An arginine stands on one strand of the target, a nuclear transport factor 2 family protein from Marinicella, at a site it shares with aromatic side chains and several aspartates. The binder is an antibody Fv. Nothing here was made or assayed, so every structure and every effect on binding is a prediction.

The target's sequence is: MHTTDVAQKYFDLSNQAELATIADLIHPQATYSSDNTGLYYGRKSIMQMMQQFFALHQSLHWHIDSLKQLSDHIVEIEFTCKYITADDQGSRQGIERIVAVDGQIRHIEVQAINS

The starting design is: VH: QVQLQESGPGLVKPSETLSLTCTVSGGSITSLDKFLGWIRQPPGKGLEWIGSIDYSGSTYYNPSLKSRVTISVDTSKNQFSLKMNSMTAADTAVYYCARGTAPLFGFQPLKRSLKIRYWGQGTLVTVSS VL: QSALTQPPSVSGAPGQRVAISCTGSSAVIGARNNVHWYQQLPRTAPKLLIYGSSNRRSGVPDRFSGSQSGTSASLVITGLQPEDEADYFCQSYDSSLDRLVFGTGTKVTVL

In silico complex, binder last:
């Protein structure tokens, strides 16, 4: 599975809220980093965080605005995420970089665009 | 649906400790996007943020009050509390409990966009000898 | 004291337009869409009115609007009504000091 296919699958599964299938895509020792807020170590920690995140939302949708392969194992995605929670709604733009090897995600990095 | 209610004494003697509790109904008080806080307003004056506590238990206090303030959470009672030591007449104010939210990005709250959606009704605390 | 400055008062006749400014340094109003507005009716708690600089809370009339440019934000009330007589506060977050910052407050008087 090419790195771009892994990235596309990850976004598609996220839009379907298929967390169990996302977990299968993530290497057991993968890492996650977001906008200087912290680093998550391992699939278990990442999936626990994602479960809490999805549970807070009534609606989530990520639209891919741009998808670029930076190297054999690294894809960069520009996205717009529209969201609804019990208290709030809106959209955010971001850049995500996914490192994938042998069809599994090893690292996810997310940054906000324009603060 | 979500409601906040302050409880505690309306009169406090100088040098004593103020203790207020906020009870939240109609929703959980701890989640990634929620901040629990206290704000006061001296009669006829503006709003002063006292402090907040986030989902992880990290506390944030107004620097001018930090040495005398403690905010804590009791999730089993759906409550959070303010303690403020060494009260003086200058601390006479209406005290509001508050629940703020921040939008989530990359599974983390964007604190720079933190807002206060829910306020308690406020309780007047008078410091008088 | 407050890093966010507002005029102490503004006034207008019913049906007129009033505007309230909220100004601060780039450390306080440096990010886009990070200014919120609260209405405080007499002897009541503040209520969130505008969030993210321009989004009305559900139930807020469309005669209330907000905007932000540079280190300044503005709340505008068109078609001023007697029930709009209140105190109005802007608010932001100073991420460098991890603190909420309220504006100095503006009393709106309906003549």
């Amino acid at each position: 599975m090419h790195t771009t296919d892994v990235a596309q699958k990850y976004f598609d599964l996220s839009n379907q809220a298929e967390l169990a299938t996302i977990a299968d895509l993530i290497h057991p020792q993968a890492t996650y980093s977001s906008d200087n807020t912290g680093l998550y170590y391992g699939r278990k920690s990442i999936m626990q965080m994602m479960q809490q995140f999805f549970a807070l939302h009534q609606s989530l949708h990520w639209h891919i605005d741009s998808l670029k392969q930076l190297s054999d194992h690294i894809v960069e995605i520009e996205f717009t995420c529209k969201y609804i929670t019990a208290d709030d709604q809106g959209s955010r733009q971001g850049i995500e970089r996914i490192v994938a090897v042998d069809g599994q995600i090893r690292h996810i990095e997310v940054q906000a665009i324009n603060s | 649906q979500v409601q906040l209610q302050e409880s505690g004494p309306g009169l406090v003697k100088p040098s004593e400790t103020l203790s207020l509790t906020c009870t939240v109904s109609g929703g959980s008080i701890t989640s990634l996007d929620k901040f629990l806080g206290w704000i006061r307003q001296p009669p006829g004056k503006g709003l002063e943020w006292i402090g907040s506590i986030d989902y992880s238990g990290s506390t944030y206090y107004n620097p001018s009050l930090k040495s005398r303030v403690t905010i804590s959470v009791d999730t089993s009672k759906n409550q959070f509390s303010l303690k403020m030591n060494s009260m003086t007449a200058a601390d006479t104010a209406v005290y509001y409990c508050a629940r703020g939210t921040a939008p989530l990005f990359g599974f983390q709250p964007l604190k720079r966009s933190l807002k206060i959606r829910y306020w308690g009704q406020g309780t007047l605390v008078t410091v008088s000898s | 004291q407050s890093a966010l400055t507002q005029p102490p008062s503004v006034s207008g006749a019913p049906g007129q337009r009033v505007a309230i400014s909220c100004t601060g340094s780039s450390a306080v109003i440096g990010a886009r869409n990070n200014v919120h507005w609260y209405q405080q009716l007499p002897r009541t708690a503040p209520k969130l009115l505008i969030y993210g600089s321009s989004n009305r809370r559900s139930g807020v009339p469309d005669r209330f609007s907000g905007s932000q440019s540079g280190t300044s934000a503005s709340l505008v009330i068109t078609g001023l009504q007697p029930e709009d007589e209140a105190d109005y506060f802007c608010q932001s977050y100073d991420s460098s000091l991890d603190r909420l910052v309220f504006g100095t407050g503006t009393k709106v008087t309906v003549l």

Heavy- and light-chain residues carry the prefixes H: and L:, target residues carry none, and numbering is sequential along each chain rather than by an antibody scheme. The third heavy-chain loop, CDR-H3, makes most of the contacts. Each mutant is built on and compared with the incumbent, the best design so far.

Is the H:L32T mutant predicted to bind more tightly than the starting design? H:Leu32, in CDR-H1, rests against Leu56 on a target helix. No, it is predicted to bind less tightly. The model cannot place the mutant reliably, so its contacts are unknown. Threonine is shorter and more polar than leucine, and probably makes a poorer partner for a hydrophobic side chain.

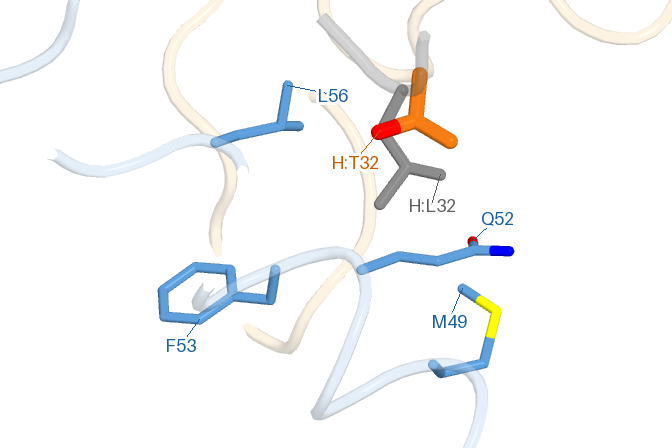
H:L32T near Phe53 and Leu56, with the old side chain in gray, the new one in orange and target residues in blue. Each close-up shows one of several predicted models, with close polar atoms joined by dashes; only those that persist from model to model count as bonds in the text.

Were the binder to carry H:T101G + H:L110M + L:Y51I, how would it fare? In CDR-H3, H:Thr101 grazes Asp87 and H:Leu110 grazes Arg92, while the framework residue L:Tyr51 lightly touches Asp88 and Gln89. It would likely fare worse than the incumbent. No dependable binding geometry emerges, and such faint original contacts do not explain the loss. Glycine may loosen the loop, but no substitution can be singled out.

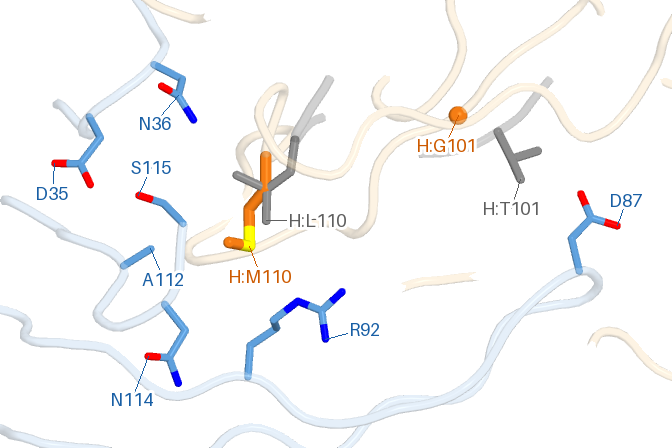
H:L110M and H:T101G, with Asp87 and Arg92 among the surrounding target residues.

Does H:Q108I + H:K115R + L:R32G strengthen, weaken or preserve predicted binding? H:Gln108 lies against Thr37 and hydrogen-bonds to Tyr40, H:Lys115 forms a salt bridge with Asp88, and L:Arg32, in CDR-L1, brushes Asn114 and Ser115. It weakens binding, by this prediction. The arrangement of the complex becomes uncertain. Isoleucine cannot make glutamine's side-chain hydrogen bond, and arginine keeps lysine's charge in a different shape, but their effects cannot be separated from that of the glycine.

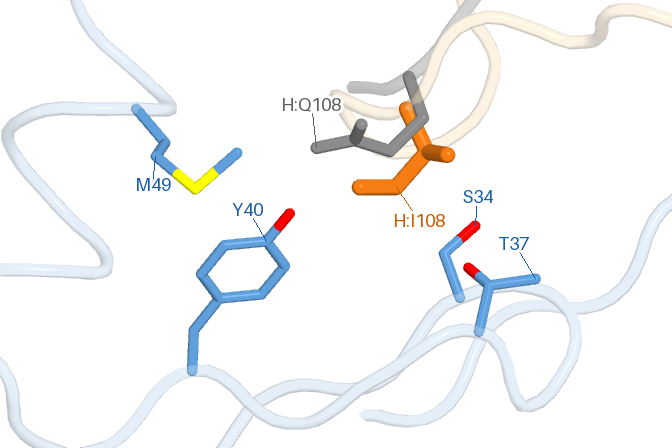
H:Q108I beside Thr37, Tyr40 and Met49.

Does H:L32I damage the interface? The leucine being replaced is again the one against Leu56. No, binding is expected to hold about level, and the incumbent stays. H:Ile32 makes the same contact. Isoleucine and threonine both branch at the beta carbon, so their different results suggest that hydrophobic bulk matters here more than exact shape.

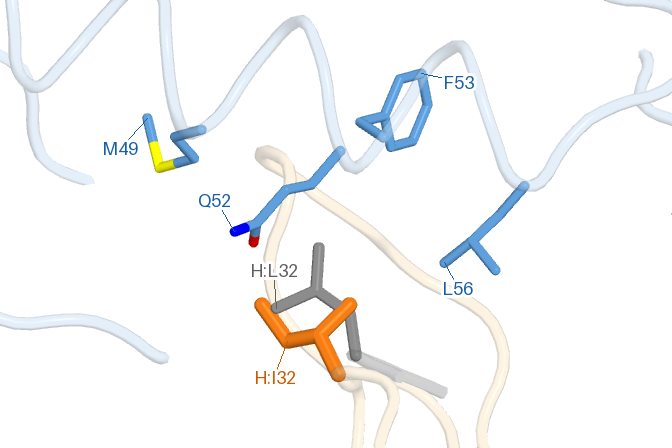
H:L32I near Gln52, Phe53 and Leu56.

Does H:L110D help or harm? H:Leu110 has only a glancing contact with Arg92. It helps greatly, according to the model, and the mutant becomes the incumbent. H:Asp110 forms a salt bridge with Arg92. The likely reason is that a carboxylate complements the arginine's positive charge, which leucine cannot do. The gain comes even though L:Arg32 now sits near Arg92, an unfavorable meeting of like charges.

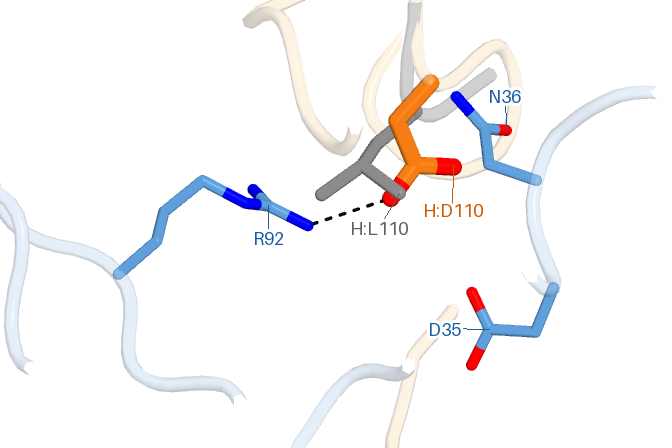
H:L110D with Asp35, Asn36 and Arg92.

Is H:D110L + H:R112D + H:K115R expected to improve binding? H:Asp110 pairs with Arg92, H:Arg112 just reaches Asp35, and H:Lys115 pairs with Asp88. No, predicted binding is far worse. The model finds no convincing placement. Restoring leucine undoes the large gain just seen, which could explain much of the drop. An aspartate at H:112 may also repel Asp35, though neither it nor the arginine is tested alone.

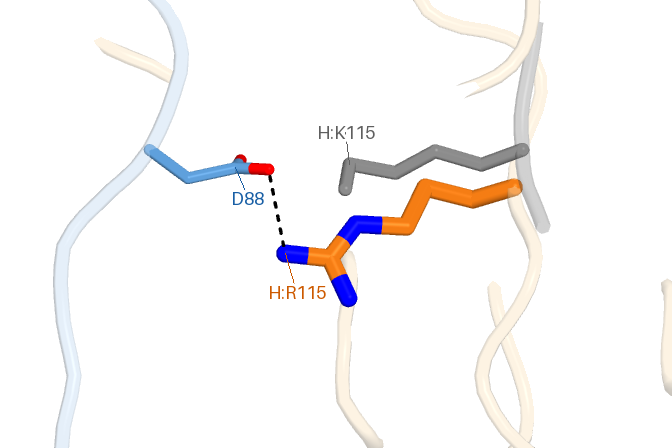
H:K115R beside Asp88.

Is the H:G106A mutant expected to bind more tightly than the incumbent? H:Gly106, in CDR-H3, hydrogen-bonds through its backbone to the target's Tyr32. Yes, it is predicted to bind more tightly, and the alanine is carried forward. H:Ala106 nestles against Tyr32 and Val110. Elsewhere, H:Asp110 gains contact with Asn36, and L:Arg32 no longer crowds Arg92. The methyl group plausibly fills a small hydrophobic space, and alanine's more restricted backbone may steady the loop.

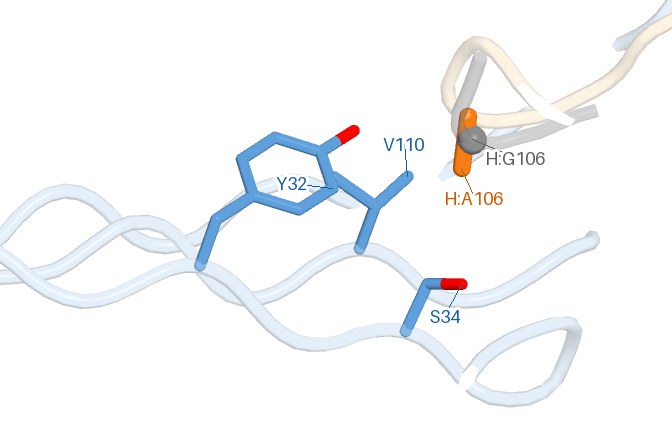
H:G106A among Tyr32, Ser34 and Val110.

How would a binder carrying H:P103T + H:A106P + H:Q108G fare? H:Pro103 skims Tyr83, Asp88 and Arg92, and H:Ala106 sits against Tyr32 and Val110. H:Gln108 touches Thr37 and Met49, and hydrogen-bonds to Tyr40 and, through its backbone, to Asn36. The mutant would likely fare worse.

H:Thr103 hydrogen-bonds to Tyr83 and Asp88 and lies against Tyr83 and Arg92. H:Pro106 makes a backbone hydrogen bond to Tyr32 and meets Phe53 and Trp62 in place of Val110. H:Gly108 keeps only the bond to Asn36. Elsewhere, H:Phe107 gains a backbone bond to Tyr32, H:Asp110 leaves Asn36, and L:Arg32 loses a salt bridge with Asp35. These mixed changes give no clear cause, though moving a proline along the loop could reshape it.

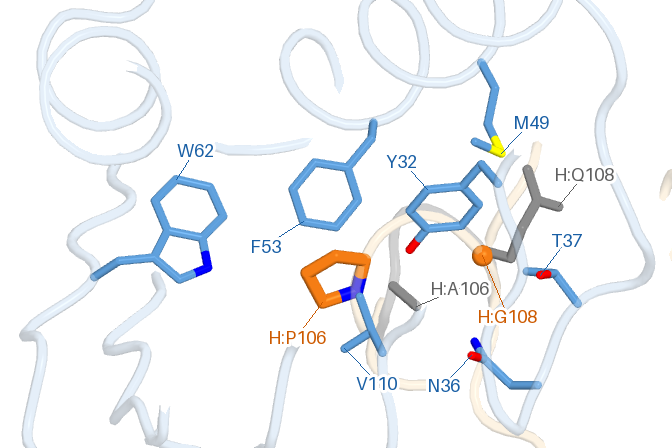
H:A106P and H:Q108G, with Tyr32, Asn36, Phe53 and Trp62 nearby.

Is H:L32I + H:Y118M + L:A31D predicted to strengthen, weaken or preserve binding? H:Leu32 touches Gln52 and Leu56, H:Tyr118 hydrogen-bonds to Asp87, and L:Ala31 rests on Asn114. The prediction is that it weakens binding. H:Ile32 keeps only Leu56, H:Met118 has no lasting contact, and L:Asp31 merely brushes Ser115. The salt bridge from H:Arg99 to Asp87 disappears, as do backbone bonds from H:Phe105 and H:Gln108 to Asn36. Since H:L32I alone was about neutral earlier, suspicion falls on the lost tyrosine hydroxyl or the new light-chain charge.

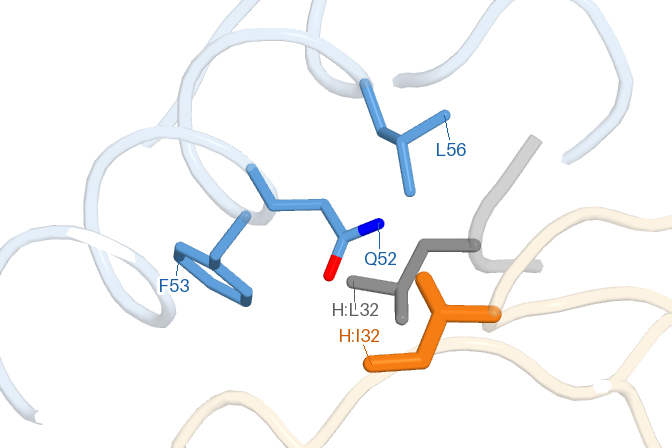
H:L32I with Gln52, Phe53 and Leu56.

Does H:A106D + H:D110L + H:R112N damage the interface? H:Ala106 contacts Tyr32 and Val110, H:Asp110 touches Asn36 and pairs with Arg92, and H:Arg112 grazes Asp35 and Asn36. Yes, modelled binding suffers severely. The resulting complex is too uncertain to read. Leucine again removes the partner of Arg92, and aspartate at H:106 would put a charge where a methyl group meets nonpolar surface. Either could be costly, and the asparagine's share is unknown.

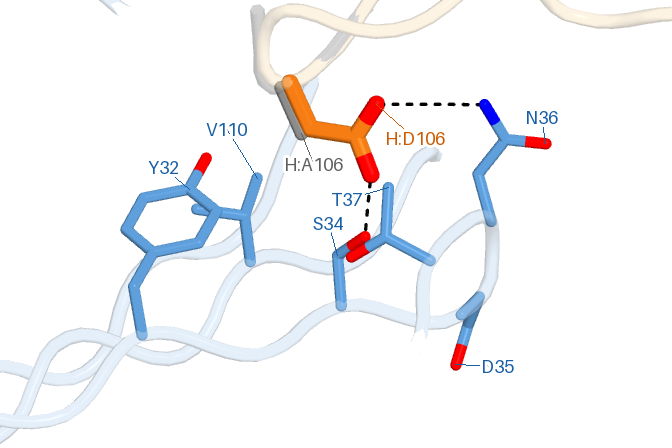
H:A106D near Tyr32, Ser34 and Val110.

Does H:D33Y + H:T101A + H:Q108E help or harm? H:Asp33, in CDR-H1, lies against Leu56, and H:Thr101 lightly touches Asp87. H:Gln108 contacts Asn36, Thr37, Tyr40 and Met49. It harms predicted binding, by a wide margin. No trustworthy structure is available to show why. Glutamate resembles glutamine in shape but brings a negative charge that none of those neighbors can balance. The bulky tyrosine or the lost threonine hydroxyl could also contribute.

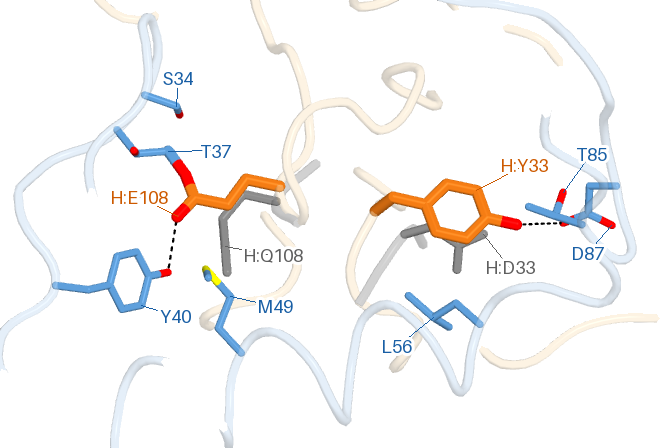
H:Q108E and H:D33Y, with Thr37, Tyr40, Met49 and Leu56 among the target residues.

Does H:K34Y + H:P103T + H:R117Y improve predicted binding? H:Lys34, in CDR-H1, forms a salt bridge with Asp87, and H:Pro103 skims Tyr83, Asp88 and Arg92. H:Arg117 lies against Asp87 and hydrogen-bonds to its backbone. Yes, computed binding improves, and all three substitutions pass to the new incumbent.

H:Tyr34 only grazes Asp87, while H:Tyr117 rests on it. H:Thr103 sits against Tyr83 and Arg92 and hydrogen-bonds to Asp88. New hydrogen bonds also join H:Thr101 to Asp87, H:Lys115 to the Asp87 backbone, and L:Asn55 to the Gln89 backbone. Meanwhile H:Asp33 loses contact with Leu56, H:Phe105 with Gly94, and H:Ala106 its packing on Tyr32. The new polar network may outweigh the lost salt bridge, but the credit belongs to the set, since H:P103T also appeared in a poorer mutant.

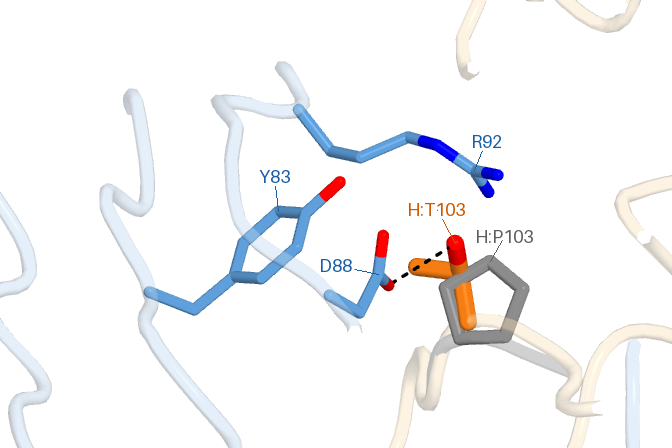
H:P103T among Tyr83, Asp88 and Arg92.

Is the H:I29L + H:A102V + H:Q108G mutant predicted to bind more tightly than the incumbent? Neither H:Ile29 nor H:Ala102 holds a steady contact with the target, whereas H:Gln108 touches Thr37 and hydrogen-bonds to Asn36 and Tyr40. Yes, tighter binding is expected, and this mutant takes over. H:Leu29 stays clear of the target, H:Val102 brushes Asp88, and H:Gly108 only skims Asn36, Thr37 and Phe53. These contacts do not explain the gain, which may come from a better loop shape. With both H:P103T and H:Q108G now present in improved designs, H:A106P looks the likeliest liability in their earlier combination.

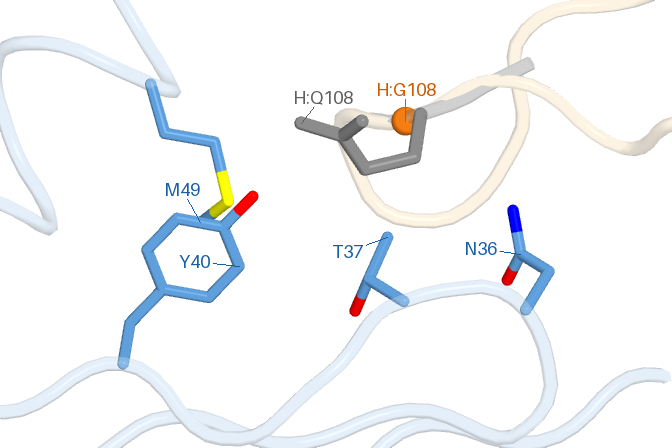
H:Q108G near Asn36, Thr37 and Tyr40.

Were the binder to carry H:T101A + H:G108E + L:R32I, how would it fare? H:Thr101 rests on Asp87 and hydrogen-bonds to it, and H:Gly108 skims Asn36, Thr37 and Phe53. L:Arg32 hydrogen-bonds to Asn114 but is again close to Arg92. It would likely fare far worse, so the incumbent stands. The model settles on no reliable complex. Any relief from separating the arginines seems outweighed by lost hydrogen bonds or a poorly accommodated glutamate. Alanine at H:101 and glutamate at H:108 only ever appear together, so their effects remain entangled.

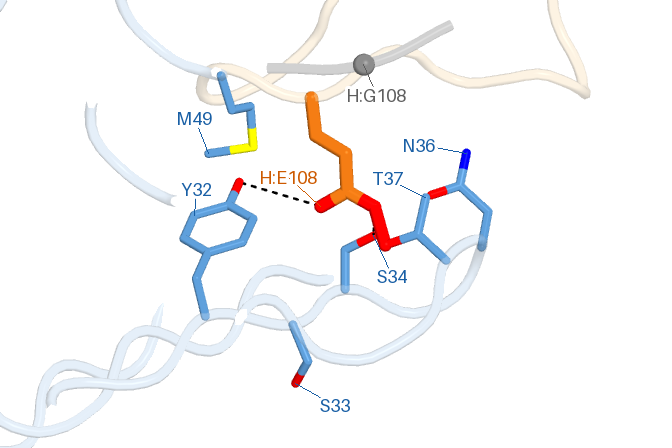
H:G108E among Ser34, Asn36, Thr37 and Met49.

The best design overall carries H:I29L + H:K34Y + H:A102V + H:P103T + H:G106A + H:Q108G + H:L110D + H:R117Y, with the light chain unchanged. It is predicted to bind far better than the starting design, and its interface is modelled with confidence.

Its sequence is: VH: QVQLQESGPGLVKPSETLSLTCTVSGGSLTSLDYFLGWIRQPPGKGLEWIGSIDYSGSTYYNPSLKSRVTISVDTSKNQFSLKMNSMTAADTAVYYCARGTVTLFAFGPDKRSLKIYYWGQGTLVTVSS VL: QSALTQPPSVSGAPGQRVAISCTGSSAVIGARNNVHWYQQLPRTAPKLLIYGSSNRRSGVPDRFSGSQSGTSASLVITGLQPEDEADYFCQSYDSSLDRLVFGTGTKVTVL

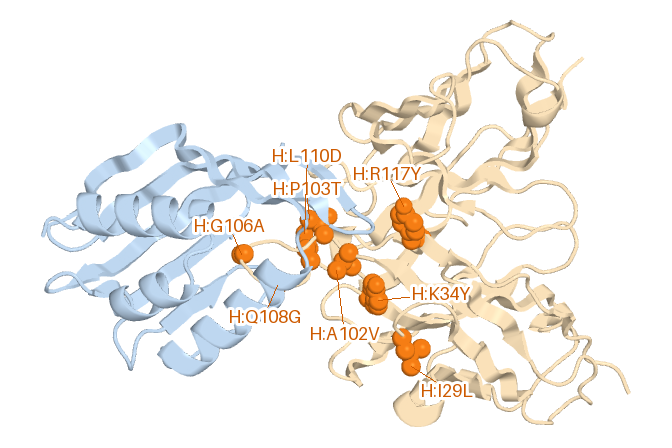
The whole final complex, with the target in pale blue, the binder in pale orange and side chains that differ from the start as orange spheres.

The predictions favor a binder whose CDR-H3 combines a hydrophobic center with well-matched polar edges. The clearest preferences are aspartate at H:110, paired with Arg92, and a small nonpolar alanine at H:106, beside Tyr32 and Val110. H:Leu104, H:Phe105 and H:Phe107 are never varied, but they carry much of the packing. The leucine meets Phe53, Leu56 and His57, H:Phe105 meets Phe79, Arg92 and Ala112, and H:Phe107 sits among Tyr32, Met49, Met50, Phe53, Phe54 and Trp62. Leucine or isoleucine suits H:32, against Leu56.

Around Asp87 and Asp88, the favored design offers threonine hydroxyls at H:101 and H:103, a lysine at H:115 and a tyrosine ring at H:117, and it leaves H:108 as glycine. These choices rest on combined substitutions and are less certain. The predictions argue directly against leucine at H:110 and threonine at H:32. More tentatively, they discourage proline or aspartate at H:106, glutamate at H:108, arginine at H:115 and removing the hydroxyl at H:101.